User: The target is a DNA polymerase III epsilon subunit family protein from Bacillota, possibly a single domain of it: MAYYNQRIHKGKSLIKNISDYTVIDIETTSLDSASGEILEISAIKVKNKQIVDTFSKLIKVNQEIGPFTTNLTGITNEMILNEGEDLIDVLISFSSFIENDIIIGHNVNFDINFLYDSMEENLGEALTNDYIDTLRLSRKILPTLAHHRLDDLIEYFNLNTRNLHRALNDCILTNEVYLNLCNLL

The starting design is a 66-residue minibinder: DEARDLAELRAALEARRAAGLPEGTFTREEAKSLKYAWLDYPNSPVFRAAFRRYGSPELMREMFGR

Predicted starting complex, target first:
């Protein structure tokens, strides 16, 4: 039997209140995970519930990105040309940054699947870190909300969105969402 | 609430087509709205059909890489 067992070393989705972790967020060239490439990897490292380090890298791609992606992400072809780094170099740096931390993200399977596939293909390494999905957690804790998109949770918790760095914005806000959700556990 | 989200998607795509907006004239808010309509229902044939029927070829190329 031809059996396709995708991402067999993937970590487990957890529901847990923890104080040490890494929050991630990626930007991609396509909403379809089968055809998309990673364009930017952002992360913040949190220890004792405090941000202690940050990671943000643009990745050089061979194809031009279109206006939808630029309007969604704020990333332009000029930025990629001038600041984009080699994919393999970025993945090595990212792997070193996250170590074996539990990963947190919003709708984080999207990010983990892209990173898992990219690291397997380019590094021959499995992304095995366990993870906490603030989408999953928020659905459990706030079941009466119509939607649990990051923007909906930012509004629900009345979080401050001013003066945030473009690349780290969603990581920082996801961390604030996680801390607030944990207070409701 | 799938039905409400689908109706909102259809209305947004139709309004965009009626206005004659070319690719590249997305606000960030519009792009996020379309992204979330897709991500909330990734395996829904009804949402995929709505994108095909009411989305322009240019929009589909932009969102999904052709």
């Amino acid at each position: 039997m031809a059996y396709y067992n995708q991402r067999i070393h993937k970590g487990k989705s957890l529901i847990k209140n923890i104080s040490d972790y890494t929050v991630i967020d990626i930007e991609t060239t396509s909403l379809d995970s089968a055809s998309g490439e990673i364009l930017e990897i952002s992360a913040i490292k949190v220890k004792n519930k405090q941000i202690v380090d940050t990671f943000s890298k643009l990745i050089k791609v061979n194809q031009e990105i279109g206006p939808f992606t630029t309007n969604l992400t704020g990333i332009t072809n000029e930025m990629i040309l001038n600041e984009g780094e080699d994919l393999i170099d970025v993945l090595i740096s990212f792997s070193s940054f996250i170590e074996n931390d539990i990963i947190i993200g919003h709708n984080v399977n999207f990010d983990i699947n892209f990173l898992y596939d990219s690291m397997e293909e380019n590094l021959g390494e499995a992304l095995t870190n366990d993870y906490i999905d603030t989408l999953r957690l928020s659905r459990k804790i706030l079941p009466t909300l119509a939607h649990h998109r990051l923007d909906d949770l930012i509004e629900y918790f009345n979080l401050n969105t001013r003066n945030l760095h473009r690349a780290l914005n969603d990581c920082i806000l996801t961390n604030e969402v996680y801390l607030n959700l944990c207070n409701l556990l | 609430d799938e039905a409400r989200d689908l109706a909102e998607l259809r209305a947004a795509l139709e309004a965009r087509r009626a206005a004659g907006l070319p690719e590249g004239t997305f606000t960030r808010e519009e792009a996020k709205s379309l992204k979330y309509a897709w991500l909330d229902y990734p395996n829904s044939p009804v949402f995929r059909a709505a994108f095909r029927r009411y989305g322009s070829p240019e929009l589909m190329r932009e969102m999904f890489g052709r």

Where does it sit?

Reply: The site includes the target's T29–D32 loop, a helix bearing F68, N71 and L72, and, further along the sequence, F110, R149, D151 and D170. All structures and outcomes here come from computation, not measurement. Each step alters the binder and is compared with the template, the best design so far.

User: What does L39T do in helix 2?

Reply: It ranks lower. Leucine rests against target F110, whereas the shorter, more polar threonine only grazes target N107. New contacts elsewhere, including a hydrogen bond from binder Y36 to target D151, apparently do not compensate.

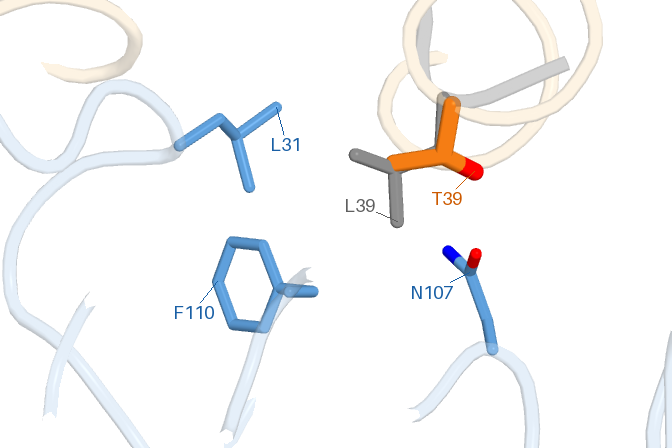
L39T near target L31, N107 and F110, with the old side chain gray, the new one orange and target residues blue. Each close-up shows one of several predicted models, with close polar atoms joined by dashes; only those that persist from model to model count as bonds in the text.

User: And L39A?

Reply: Predicted binding is weaker again, and the binder's placement is uncertain. Alanine is nonpolar but short, so both substitutions suggest that reaching target F110 matters.

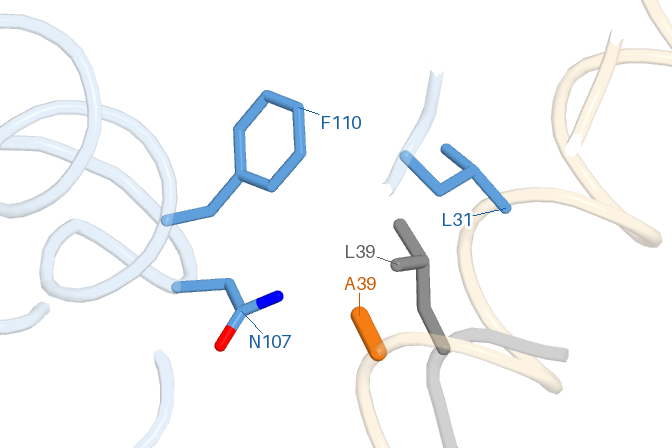
L39A beside target L31, N107 and F110.

User: What about L59I, in helix 4?

Reply: The calculation disfavors it. The leucine only brushes target F68, and the variant has no reliable pose, so the contacts leave this unexplained.

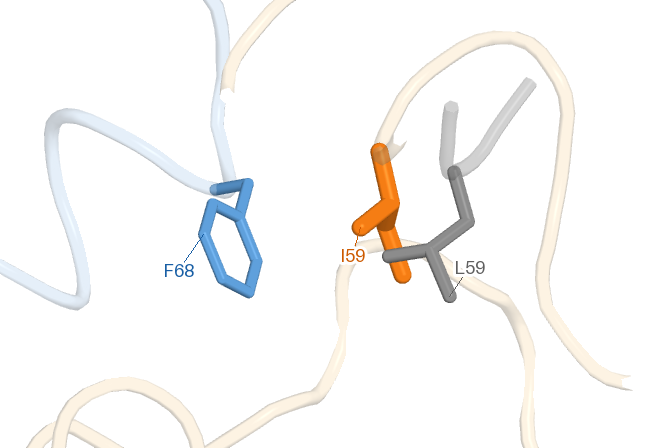
L59I with target F68.

User: How does A31V, in helix 2, fare?

Reply: It is expected to reduce affinity sharply. Alanine nestles against target F68 and L72. The variant cannot be placed confidently, but valine's branched side chain probably needs more room than they allow.

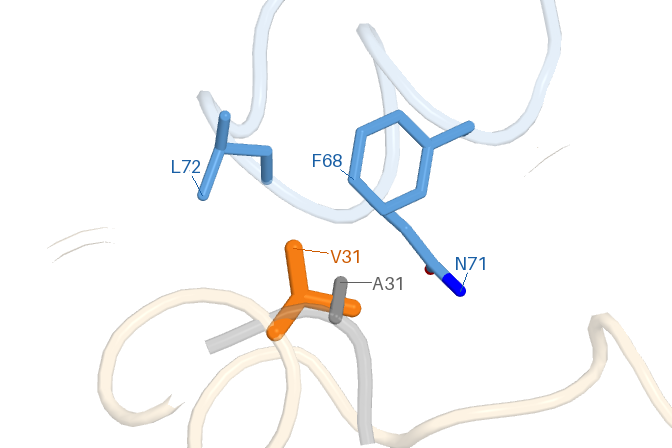
A31V near target F68, N71 and L72.

User: And A31E?

Reply: This also ranks far lower, with no dependable pose. Glutamate would bring bulk and charge against target F68 and L72. Since uncharged valine also fares badly, size is the likely shared problem.

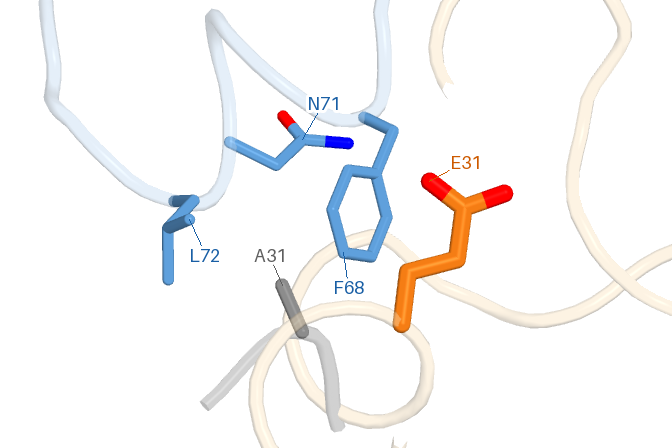
A31E laid onto the earlier design's pose, with target F68, N71 and L72.

User: What happens with E62R in helix 4?

Reply: Predicted binding is weaker. Glutamate lies along target G66, P67 and F68 and hydrogen-bonds to the F68 backbone. Acidic side chains suit the exposed amides at a helix's start, a role arginine probably cannot fill, though its placement is unresolved.

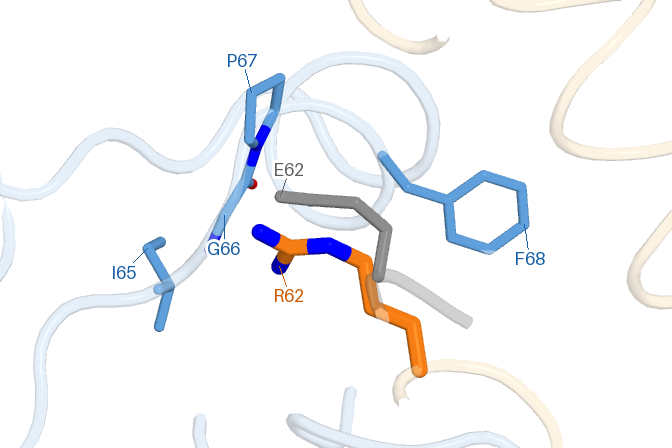
E62R overlaid on the earlier design's pose, with target I65, G66, P67 and F68.

User: What does L34W do in helix 2?

Reply: It ranks lower. Tryptophan keeps leucine's contact with target F68, and binder G65 gains a backbone hydrogen bond to target S30. However, binder F26, L39 and F64 lose their packing against target N71, F110 and L31, respectively. The large ring may nudge the interface out of place.

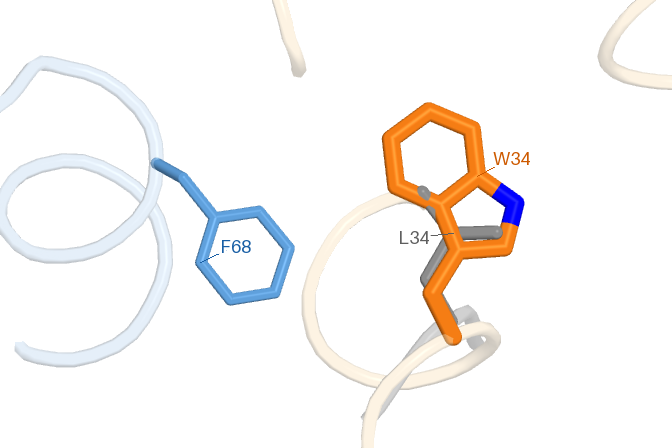
L34W beside target F68.

User: And R28K, in the same helix?

Reply: Predicted binding is essentially unchanged, so the starting design remains the template. Arginine's hydrogen bond to the target L72 backbone gives way to glancing contact with N71 and L72. Binder F26 and F64 lose some packing, while binder E62 gains a hydrogen bond to the target T69 backbone, perhaps balancing the losses.

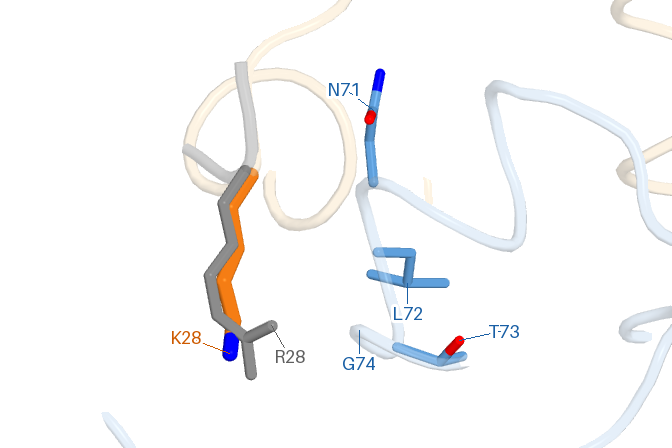
R28K with target N71, L72, T73 and G74.

User: What about F26V, in the loop before helix 2?

Reply: The calculation disfavors it. Phenylalanine lies against target F68 and N71, and its backbone hydrogen-bonds to N71. The variant's pose is uncertain, but valine plausibly covers too little of that surface.

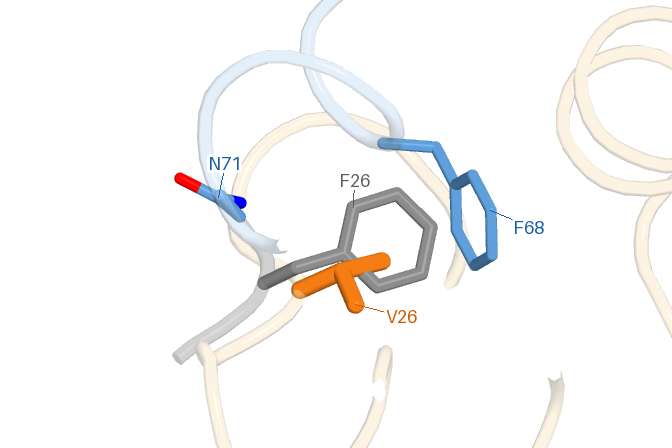
F26V near target F68 and N71.

User: What if a step combines K32R in helix 2 with E62F in helix 4?

Reply: The pair is expected to enhance affinity, and this becomes the template. Arginine keeps lysine's packing against target L72 and salt bridge to D151, and adds a bridge to target D170. Phenylalanine gives up glutamate's contacts with target G66 and P67 and its hydrogen bond to F68, settling among target T29, S30, L31, F68 and L72. Its backbone hydrogen-bonds to S30 and L31.

Binder E58 takes over the packing at target G66 and P67, and binder G24 gains a backbone hydrogen bond to target N71, while binder M63 and F64 lose contacts with target L31. Both the added salt bridge and the aromatic packing could help, but this step cannot separate them.

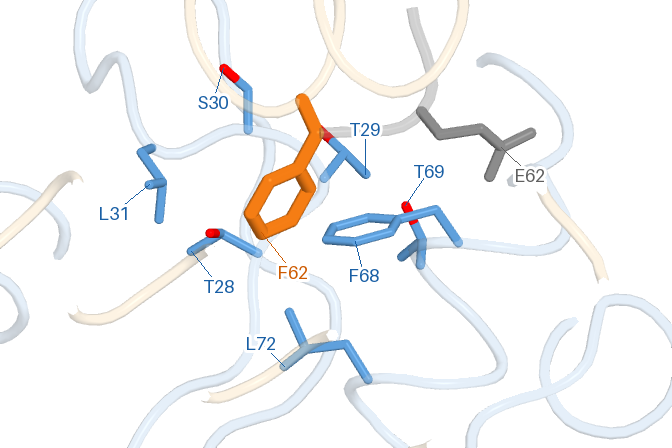
E62F with the old binder laid onto the new pose, among target T29, S30, L31, F68 and L72.

User: How does the loop substitution E23D compare?

Reply: It ranks higher and is carried forward. Either acid merely skims target P67, F68 and N71, and binder G65 loses a backbone hydrogen bond to target S35. These contacts do not account for the gain.

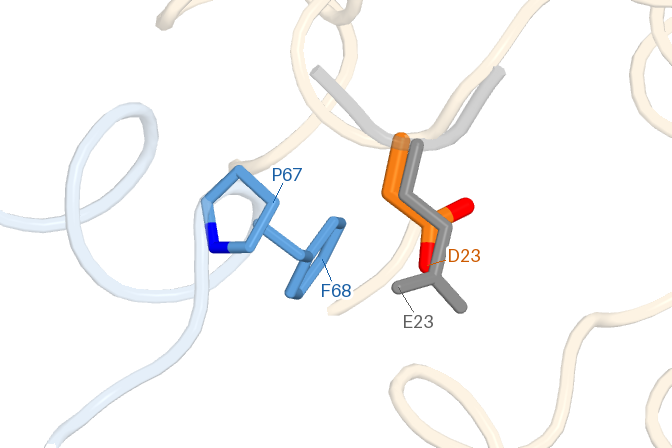
E23D near target P67 and F68.

User: What about R32L with E58D?

Reply: Together they weaken predicted binding. Leucine still touches target L72 but cannot form arginine's salt bridges to D151 and D170. In helix 4, the shorter aspartate retains glutamate's contacts with target G66, P67 and F68 but drops the hydrogen bond to the T69 backbone. Either loss, or both, could be responsible.

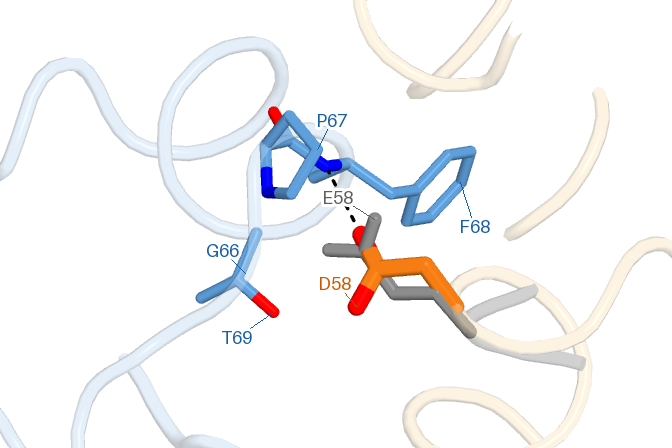
E58D beside target G66, P67, F68 and T69.

User: And F26Y?

Reply: The calculation favors it, and it joins the template. Tyrosine preserves the packing against target F68 and the backbone hydrogen bond to N71. The differences lie elsewhere: binder Y36 gains a hydrogen bond to the target D151 backbone, and binder W38 and L39 now meet target F110, with L39 leaving target L31. The added hydroxyl may help indirectly by shifting how the binder sits.

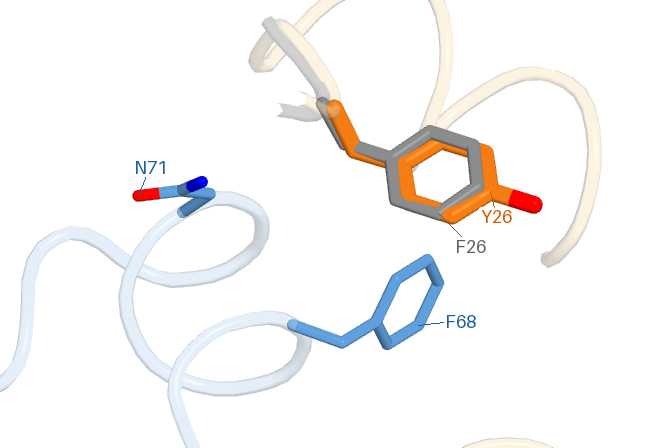
F26Y with target F68 and N71.

User: What does L34S do?

Reply: Predicted binding is much weaker, and no trustworthy pose emerges. Small, polar serine presumably cannot replace leucine's packing against target F68. Taken with L34W, this suggests a need for a medium-sized hydrophobic side chain.

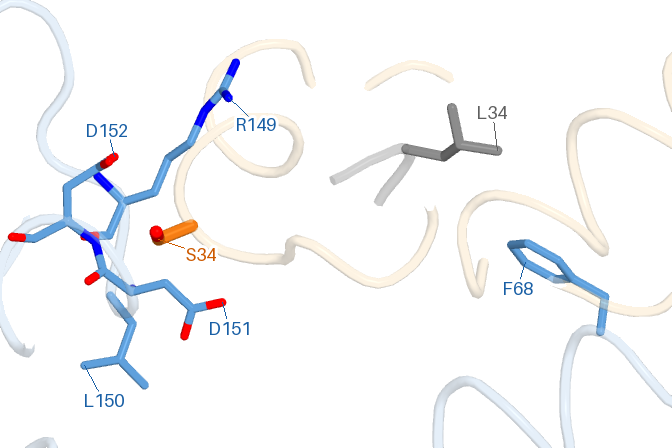
L34S laid onto the earlier design's pose, with target F68, R149, L150, D151 and D152.

User: And A37D with L39N, both in helix 2?

Reply: That step ranks far lower, leaving the binder's placement in doubt. Alanine only grazes target R149, while leucine rests on target F110. Polar asparagine probably sacrifices that packing, consistent with the other L39 substitutions, but aspartate may contribute too.

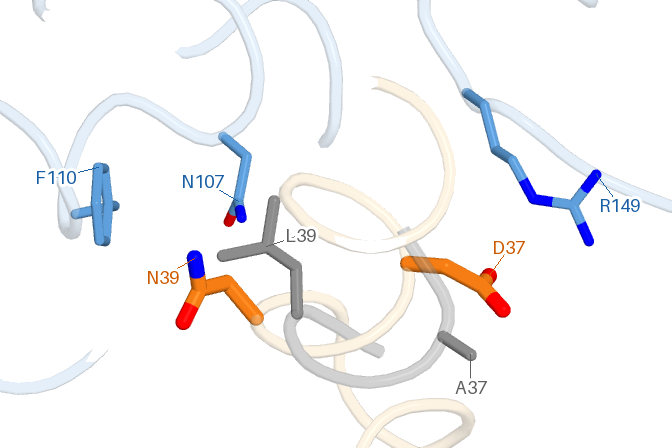
L39N and A37D near target N107, F110 and R149.

User: Which design ranks highest overall?

Reply: The one carrying E23D, F26Y, K32R and E62F ranks far above the start, with a confidently predicted interface: DEARDLAELRAALEARRAAGLPDGTYTREEARSLKYAWLDYPNSPVFRAAFRRYGSPELMRFMFGR

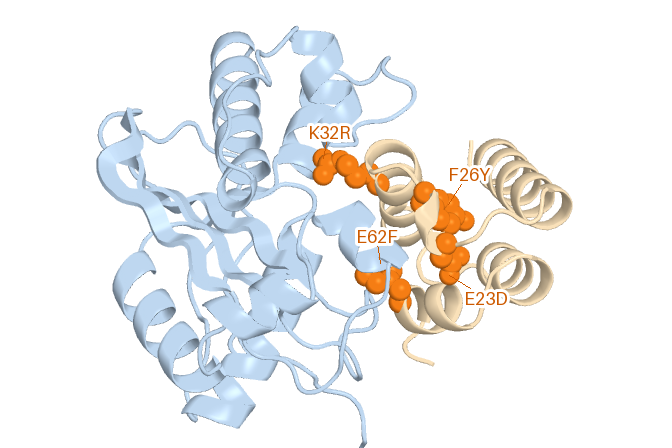
The final complex, with the target pale blue, the binder pale orange and side chains that differ from the start as orange spheres.

User: What does this target want from a binder?

Reply: The predictions favor close hydrophobic packing around target F68 and L72. On the binder, that means an aromatic ring at 26, preferably tyrosine, a tiny alanine at 31, and leucines at 34 and 59. Binder W38 and L39 extend the nonpolar surface to target L31 and F110.

Binder R32 and F62 are favored as a pair, one bridging target D151 and D170, the other fitting between target L31 and F68. Around them, binder D40 pairs with target R149, Y36 hydrogen-bonds to target D151, and E58 to the target F68 backbone. Aspartate is preferred at binder position 23, for unclear reasons.

The predictions argue against enlarging binder A31, shrinking F26, moving L34 to either size extreme, making L39 shorter or polar, introducing L59I or E62R, or combining R32L with E58D.